# Nanobody designs against a Solanales fatty acyl-CoA reductase

Target, a fatty acyl-CoA reductase from Solanales: MEFLVGKSILITGATGFLAKVLVEKILRTQPDIKKLYLLIRANDSVSAIERFKTEVIDSELFRVVKEKYGDKFKALVEEKVFPVAGDISFKELGIQNDEQLSGELDIIINSAATTIFDERYDVAMSINTMGAANVLSFAKKCHNLKMIVHVSTVCMYIEYSTALNLGEIVRWP

Starting nanobody, numbered sequentially along the chain: QVQLQESGGGLVQPGGSLRLSCAASGSISSIRSMGWYRQPPGKQREWVATIFKLGSLMYADSVKGRFAISRDNAKNTVYLQMNDLKPEDTAVYYCNADLDYGESWGQGTQVTVSS

Backbone model:
């Protein structure tokens, strides 16, 4: 699958289960990406890196790929994965150097939908509605953007491949 | 299917250099990356270096700054330039191609670094 080859990708909601599955699959099956940016709710870049390590890479989902590939997987993560502190509920996704990032991105995968089961209702509604608008507003600044993918827990198992179209927004109910 | 033919191994003194070659043939378009692994005596095979289709490079920490991987697309050949060789670099070196589905391995070439 050559769609992701040489692409810079932003994934929102990177500590969520679905995002972790996507990250593991990308790193295992499409390692020839340019950069994989993971938006992680954190106060600063140090905290974002720590959350990435403890909540994403150290999770059970990555055990098999770490055991199989060892130092090669470690090197792949070090070379290609960039945790970014931010929050989709804020303008510019709360990112400190948003102009540098927006100039680079080819693909945005919005998977920051939270499960209503574990969150206060007003918090979950804010993330789901304001987050999508903020991602679209940020995407308008991404002049190289090829695609936006919106992912939700309701549509995860029925989703098919997204068409490779410049500037096209893909949305699921 | 992809076939890999390695060459360039041998005996060298510590501090010396060797250049390994790996020529790829067959279904070349299915190759996502090529690289090198090595198996030191009595140890498990370990990753050394990788070059991706678009040219990005990765190295194991133990060889960074001493080894350089490169590719000649016209010859479908990947090279491993090994400089400042140390006794711990002694191993059988294997070429590997990661494919759209599966992988391919060369038969290996012996590199021996001894005083």
């Amino acid at each position: 699958m050559e769609f992701l080859v040489g692409k810079s990708i932003l994934i929102t909601g990177a500590t969520g289960f679905l995002a972790k599955v996507l990250v593991e699959k990308i790193l295992r099956t499409q390692p020839d990406i340019k950069k994989l940016y993971l938006l992680i709710r954190a106060n600063d870049s140090v905290s974002a890196i720590e959350r990435f390590k403890t909540e994403v890479i150290d999770s059970e989902l990555f055990r098999v790929v770490k055991e199989k590939y060892g130092d090669k997987f470690k090197a792949l993560v070090e070379e290609k994965v960039f945790p970014v502190a931010g929050d989709i509920s804020f303008k510019e996704l709360g990112i400190q150097n948003d102009e540098q990032l927006s100039g680079e991105l080819d693909i945005i995968i919005n998977s920051a939908a939270t499960t209503i089961f574990d969150e206060r209702y007003d918090v979950a509604m804010s993330i789901n509605t304001m987050g999508a608008a903020n991602v679209l507003s940020f995407a308008k600044k991404c002049h190289n953007l090829k695609m936006i993918v919106h992912v939700s827990t309701v549509c995860m198992y029925i989703e098919y491949s997204t068409a490779l179209n410049l500037g096209e927004i893909v949305r699921w109910p | 299917q992809v076939q890999l033919q390695e060459s360039g191994g041998g005996l060298v003194q510590p501090g010396g250099s060797l250049r390994l070659s790996c020529a790829a043939s067959g279904s070349i378009s299915s190759i996502r990356s090529m690289g090198w692994y090595r198996q030191p005596p009595g140890k498990q095979r370990e990753w050394v270096a990788t070059i991706f289709k678009l040219g990005s490079l990765m190295y194991a920490d133990s060889v960074k700054g001493r080894f350089a991987i490169s590719r000649d697309n016209a010859k479908n050949t990947v090279y491993l330039q090994m400089n400042d060789l140390k006794p711990e670099d002694t191993a059988v070196y294997y070429c590997n191609a990661d494919l759209d589905y599966g992988e391919s391995w060369g038969q290996g070439t012996q590199v021996t670094v001894s005083s």

All structures and changes in binding described here come from computation, not measurement.

## p.Thr50Asp/p.Phe52Lys/p.Ser56Asn

How does a more polar CDR2 fare? Binder Thr50 grazes target Lys72, Phe52 packs against target Pro31 and Asp32, and Ser56 hydrogen-bonds to target Lys80.

The swaps are predicted to impair binding severely, leaving no reliable pose. Losing the aromatic ring may contribute, and the starting nanobody remains the parent.

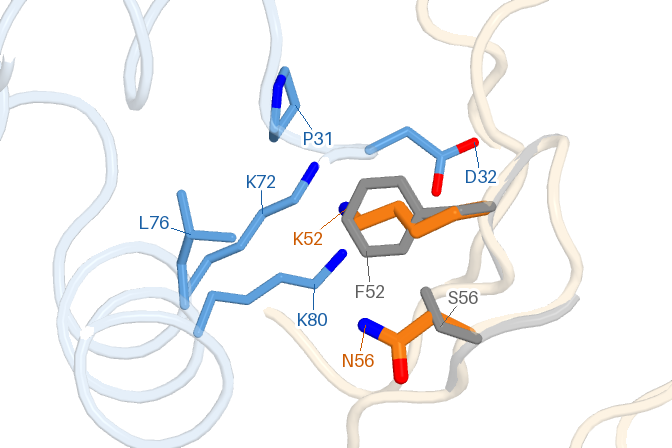
p.Phe52Lys/p.Ser56Asn overlaid on the parent's pose near Pro31, Asp32 and Lys80, with old side chains gray, new ones orange and target residues blue. These views use one predicted model apiece and draw its polar contacts as dashes; the text follows the consensus of the predictions, so the two can differ.

## p.Phe52Ala/p.Leu54Lys/p.Asp100Ser

What if Phe52 shrinks while its neighborhood gains a charge? Binder Leu54 rests on target Val5 and hydrogen-bonds through its backbone to target Asp32. In CDR3, Asp100 just brushes target Met1.

This is a far poorer predicted binder, with no dependable placement. Removing two hydrophobic contacts together is a plausible cause.

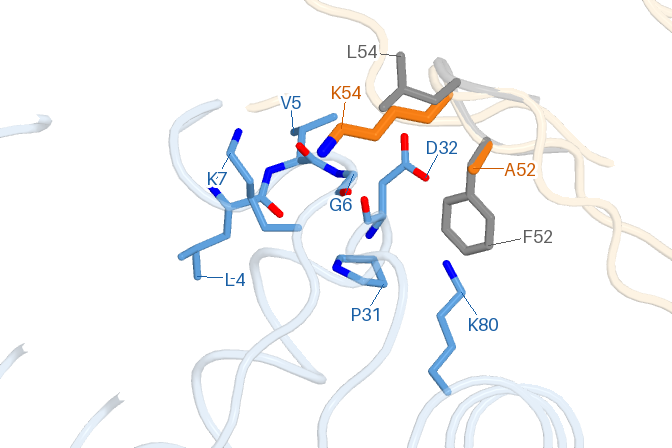
p.Phe52Ala/p.Leu54Lys overlaid on the parent's pose near target Val5, Pro31 and Asp32.

## p.Leu54Arg/p.Ser56Pro/p.Asp100Leu

What happens when Phe52 stays, but the binder's partners for target Val5, Lys80 and Met1 change?

The design underperforms badly in silico, and its pose is uncertain. Proline cannot make serine's hydrogen bond and may distort the loop, though no swap is tested alone.

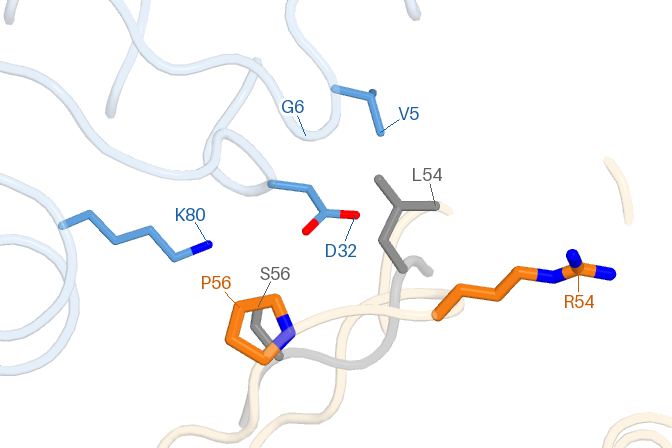
p.Leu54Arg/p.Ser56Pro overlaid on the parent's pose near target Val5, Asp32 and Lys80.

## p.Phe52Leu/p.Ser56Arg/p.Asp100Gln

Can leucine replace the ring on target Pro31, with arginine facing target Lys80 and glutamine near target Met1?

The combination is predicted to be highly damaging and yields no trustworthy pose. Arginine may repel Lys80, and leucine lacks the ring's flat packing surface.

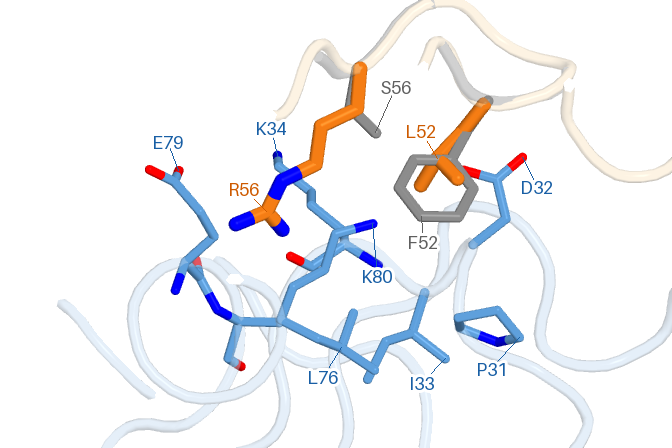
p.Phe52Leu/p.Ser56Arg overlaid on the parent's pose near target Pro31, Asp32 and Lys80.

## p.Ser33Glu/p.Asp100Lys

Do charges matter at the interface's edge? Ser33 in CDR1 has no steady contact, and Asp100 only skims target Met1.

The pair is predicted to improve binding, and this design becomes the parent. Glu33 forms a salt bridge with target Lys72, while Lys100 makes no lasting contact. The bridge is the likelier explanation, but neither swap is isolated.

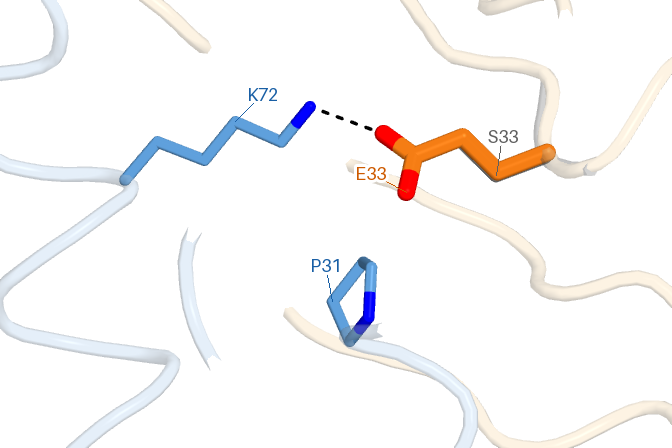
p.Ser33Glu with target Pro31 and Lys72.

## p.Phe52Tyr

What does a hydroxyl do to the ring lying against target Pro31 and Asp32?

The design is a poorer predicted binder, so Phe52 stays. Tyrosine keeps both contacts, and binder Leu54 adds packing on target Asp32, so the contacts do not explain the decline.

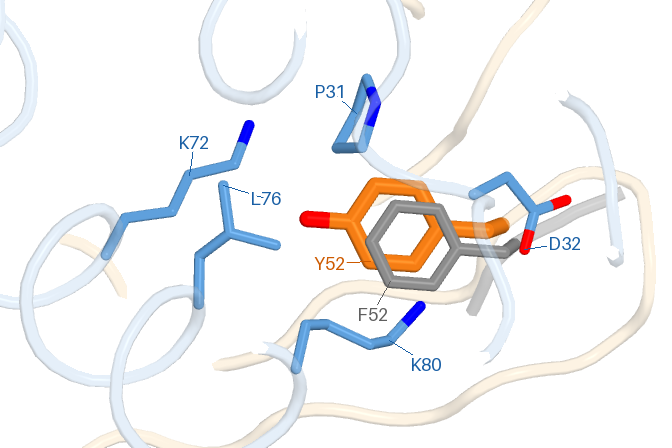
p.Phe52Tyr with target Pro31, Asp32 and Lys72.

## p.Ser56Asp

How does an acid suit position 56, where this parent's serine only lightly touches target Asp32 and Lys80?

The swap is predicted to be tolerated, without benefit, and is not kept. Asp56 packs on Lys80 and forms a salt bridge with it, but sits near the like-charged Asp32. Attraction and repulsion may cancel.

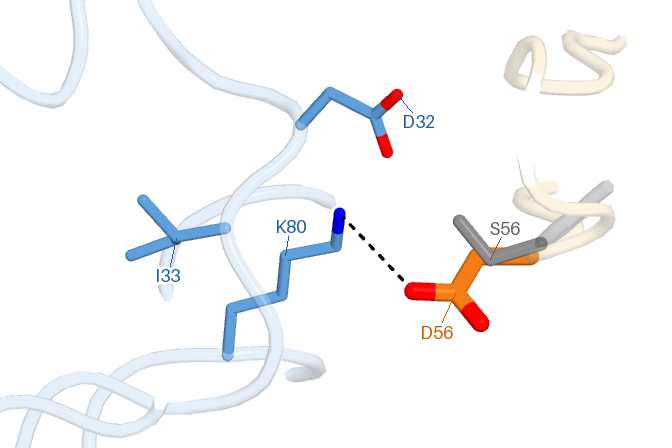
p.Ser56Asp with target Asp32 and Lys80.

## p.Arg32Glu/p.Leu54Tyr/p.Leu57Ile

What follows from changing CDR1 and CDR2 together? Binder Arg32 hydrogen-bonds to the backbone of target Thr29, Leu54 contacts target Val5 and Asp32, and Leu57 has no steady partner.

The design outperforms the parent in silico and replaces it. Tyr54 keeps the backbone bond to Asp32, packs on target Glu2, Val5 and Asp32, and hydrogen-bonds to Glu2. Binder Gly55 and Ser56 add backbone bonds to Asp32. Binder Phe52 trades Asp32 for target Tyr69, and Trp47 leaves target Asp71. Since binder Glu32 and Ile57 make no steady contact, the ring may be what settles the loop, though all three swaps arrive together.

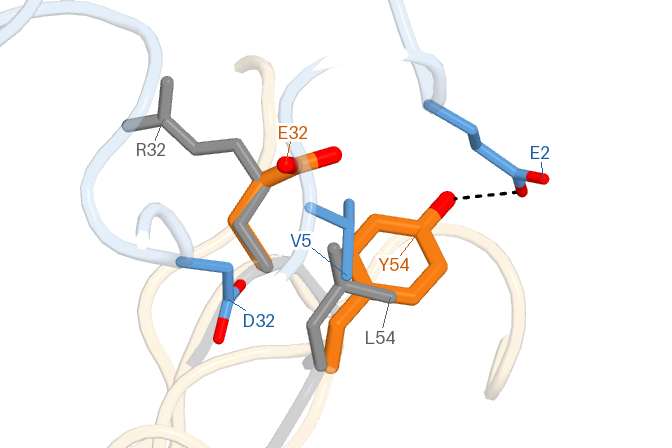
p.Arg32Glu/p.Leu54Tyr with target Glu2, Val5 and Asp32, the old binder overlaid on the new pose.

## p.Met58Leu

How does a branched side chain compare with Met58 of CDR2, which lies on the target helix at Lys72, Ala75 and Leu76?

Leucine is predicted to be advantageous and is carried forward. It packs on target Ala75, Leu76 and Glu79. Binder Trp47 regains target Asp71, while binder Lys64 loses a salt bridge to Glu79. The less flexible leucine may fit this helical surface more snugly.

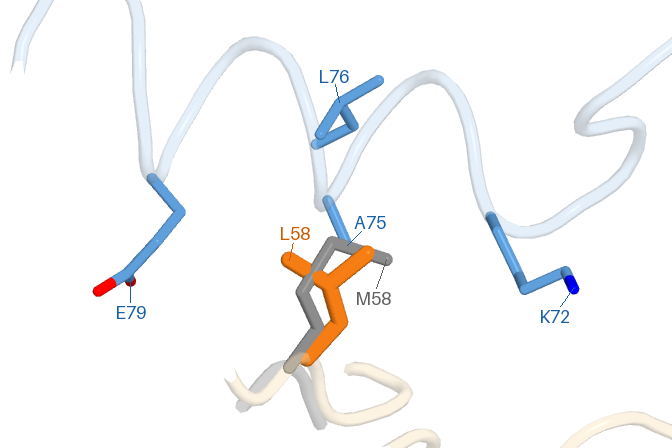
p.Met58Leu with target Lys72, Ala75, Leu76 and Glu79.

## p.Tyr54Lys/p.Ser56Thr/p.Tyr59Met

Can lysine take over from Tyr54 on target Glu2, Val5 and Asp32, alongside two other swaps? Ser56 now hydrogen-bonds to target Asp32, Lys80 and the Pro31 backbone, and Tyr59 grazes target Ala75.

The design underperforms in silico and is dropped. Binder Lys54 and Lys64 gain salt bridges to target Glu2 and Glu78, respectively, and Thr56 keeps serine's hydrogen bonds. However, packing on Glu2 and Gly55's backbone bond disappear, suggesting that close fit matters more here than extra charge pairs.

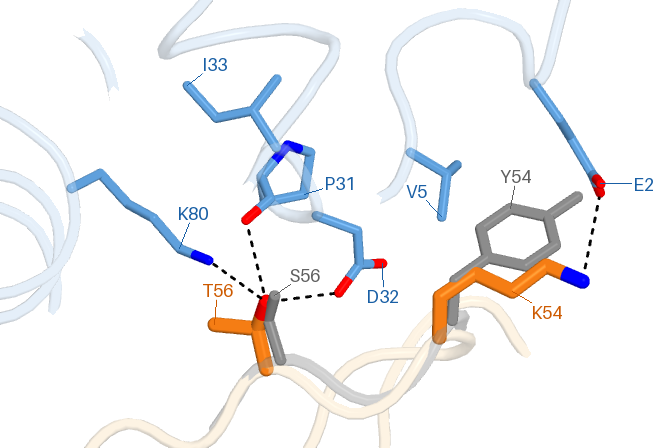
p.Tyr54Lys/p.Ser56Thr with target Glu2, Val5, Asp32 and Lys80.

## p.Thr50Trp

What does a large ring do where Thr50 hardly reaches target Lys72?

Predicted binding is essentially unchanged, and the parent stays. Trp50 packs on Lys72, binder Tyr37 hydrogen-bonds to it, and Phe52 reaches target Leu76. Losing Glu33's salt bridge and Ser56's bond to target Pro31 may offset these gains.

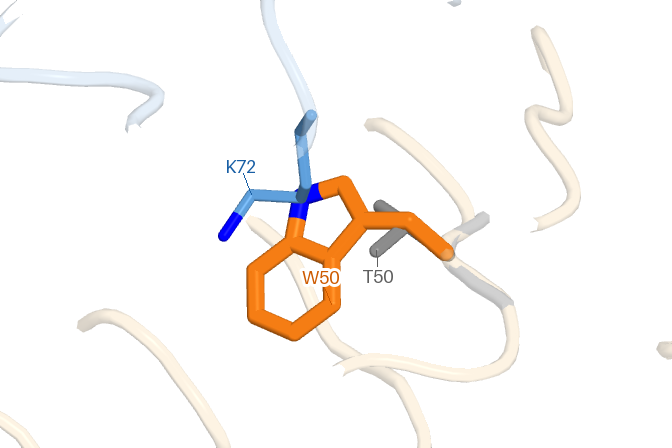
p.Thr50Trp with target Lys72.

## p.Ser56Leu/p.Leu58Val/p.Tyr59Ala

How do aliphatic replacements fare for the hydrogen-bonding Ser56, the helix-packing Leu58, and Tyr59 beside target Ala75?

They are predicted to impair binding sharply. Leu56 packs on target Pro31, Asp32 and Lys80 but keeps only its backbone bond, and Val58 reaches Ala75 alone. Lost polar bonds and reduced helix coverage probably both count.

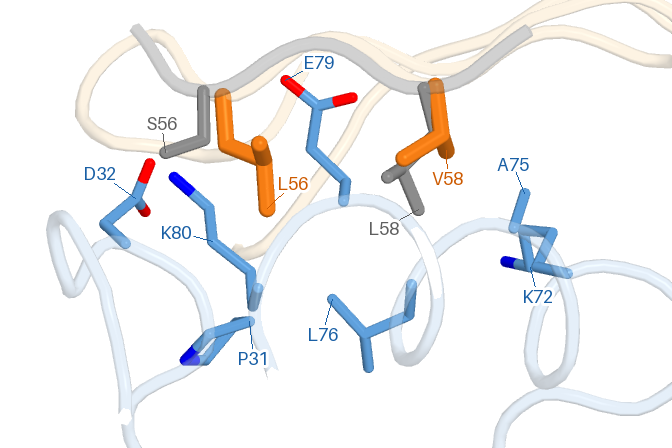
p.Ser56Leu/p.Leu58Val with target Asp32, Ala75, Leu76 and Lys80.

## p.Ser56Gly/p.Tyr59Phe

What if two hydroxyls go, one engaging target Pro31, Asp32 and Lys80, the other on the residue grazing target Ala75?

The result is a poorer predicted binder. Gly56 retains only the backbone bond to Asp32, while Phe59 touches as lightly as before, which points toward serine's lost contacts.

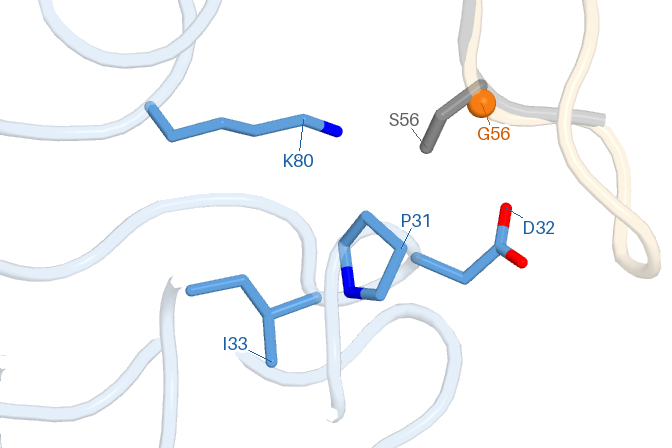
p.Ser56Gly with target Pro31, Asp32 and Lys80.

## p.Phe52His/p.Tyr59Thr

Can histidine substitute for Phe52 against target Pro31 and Tyr69, with threonine replacing Tyr59 near target Ala75?

These swaps are predicted to be damaging. Thr59 remains peripheral, and His52 keeps Pro31 but loses Tyr69. A smaller, more polar ring may fill this site less well.

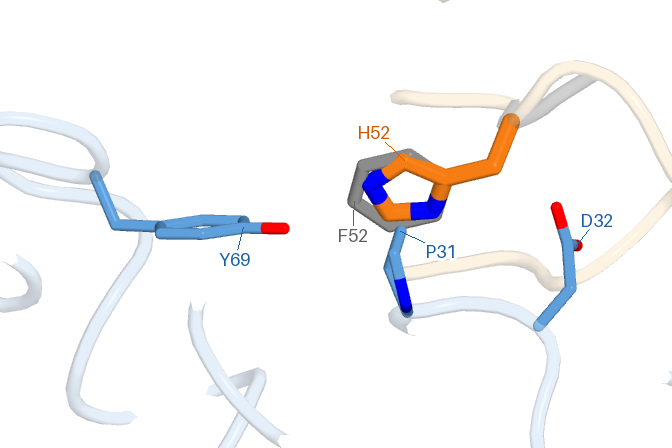
p.Phe52His with target Pro31 and Tyr69.

## p.Phe52Ile/p.Ser56Tyr

What if the ring on target Pro31 and Tyr69 becomes aliphatic, and the serine between target Asp32 and Lys80 becomes aromatic?

The design falls far below the parent in silico, with no credible pose. Tyrosine may crowd serine's site while isoleucine covers too little of the ring's.

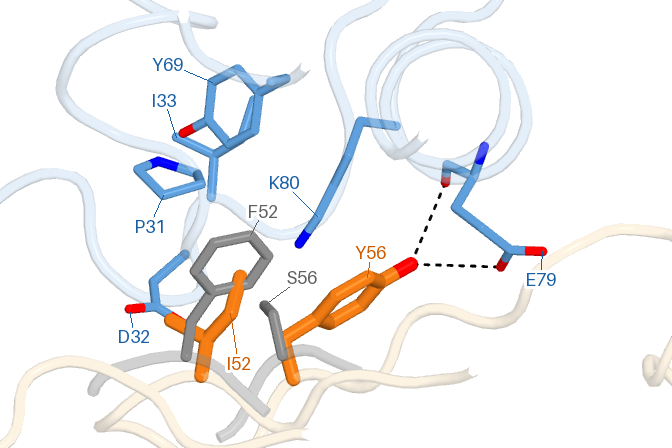
p.Phe52Ile/p.Ser56Tyr overlaid on the parent's pose near target Pro31, Asp32, Tyr69 and Lys80.

## p.Phe52Leu/p.Tyr54His/p.Ser56Val

How does the binder respond when three residues around target Pro31 and Asp32 change at once?

Predicted binding is much poorer. Leu52 misses target Tyr69. His54 and Val56 still pack, but positions 54 to 56 lose their hydrogen bonds to the target, probably loosening the loop's hold on Asp32.

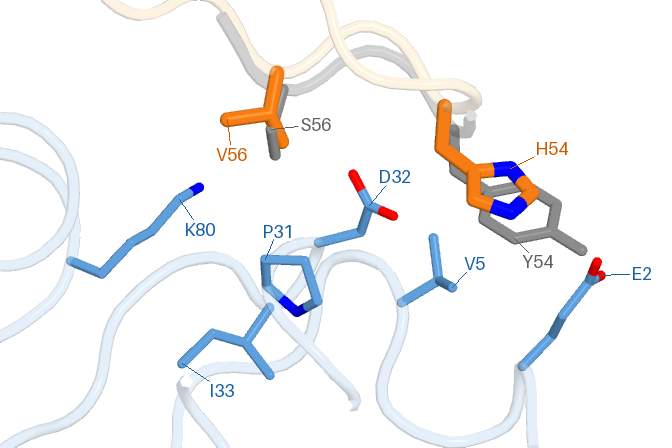
p.Tyr54His/p.Ser56Val with target Glu2, Val5, Asp32 and Lys80.

## p.Glu33Tyr/p.Leu58Thr

What comes of replacing both Glu33, paired with target Lys72, and Leu58, lying on target Ala75, Leu76 and Glu79?

The pair is predicted to be very damaging. Tyr33 packs on target Tyr69 and Lys72 without a salt bridge, and Thr58 reaches only Ala75, despite new contacts from binder Tyr37, Thr50 and Phe52. Because the bridge also vanishes with p.Thr50Trp at no net cost, the shortened residue 58 is the stronger suspect.

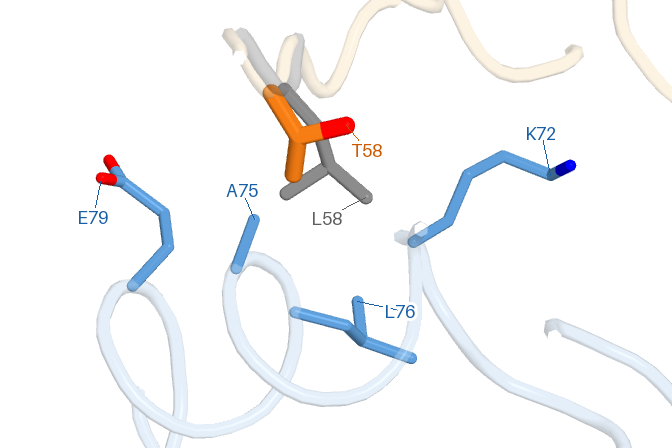
p.Leu58Thr with target Ala75, Leu76 and Glu79.

## p.Tyr54Phe

How much does Tyr54's hydrogen bond to target Glu2 contribute?

Removing it is predicted to be neutral, and the parent is retained. Phe54 preserves packing on target Glu2, Val5 and Asp32 and the backbone bond, so the ring seems to matter more than its hydroxyl.

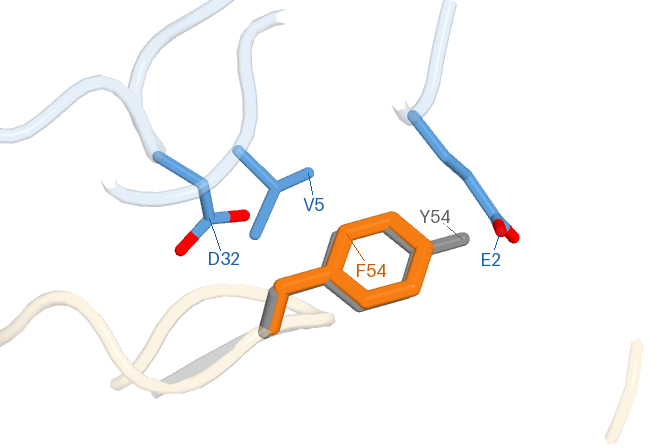
p.Tyr54Phe with target Glu2, Val5 and Asp32.

## The best design

The best design carries p.Arg32Glu/p.Ser33Glu/p.Leu54Tyr/p.Leu57Ile/p.Met58Leu/p.Asp100Lys. It is a far better predicted binder than the start, with a confidently modelled interface.

Its sequence: QVQLQESGGGLVQPGGSLRLSCAASGSISSIEEMGWYRQPPGKQREWVATIFKYGSILYADSVKGRFAISRDNAKNTVYLQMNDLKPEDTAVYYCNADLKYGESWGQGTQVTVSS

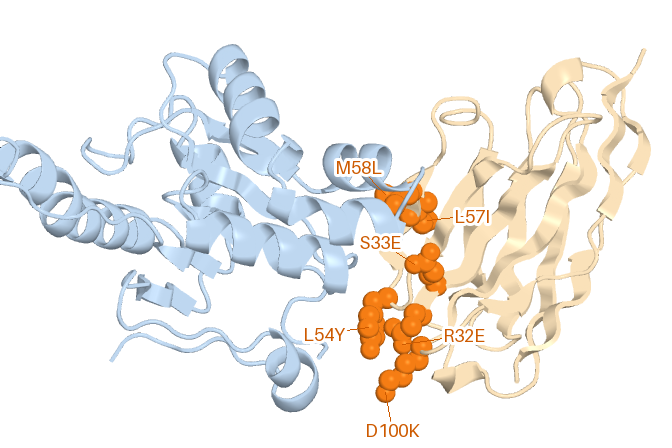
The whole final complex, with the target pale blue, the binder pale orange and side chains that differ from the start as orange spheres.

## What does this target want from a binder?

The predictions favor an interface carried by CDR2. They prefer phenylalanine at 52 against target Pro31 and Tyr69, and tyrosine or phenylalanine at 54 over target Glu2, Val5 and Asp32. Serine suits 56, bonding to target Pro31, Asp32 and Lys80, while the backbone of 54 to 56 holds Asp32. Leucine at 58 covers target Ala75, Leu76 and Glu79.

Around this core, binder Glu33 pairs with target Lys72, framework Trp47 packs on target Asp71, Lys72 and Ala75, and framework Asp61 pairs with target Lys74. The last two positions are never varied.

The predictions disfavor replacing Phe52, even with tyrosine. They also disfavor basic residues at 54, bulky or nonpolar ones at 56, and short ones at 58, although that evidence comes from combined swaps.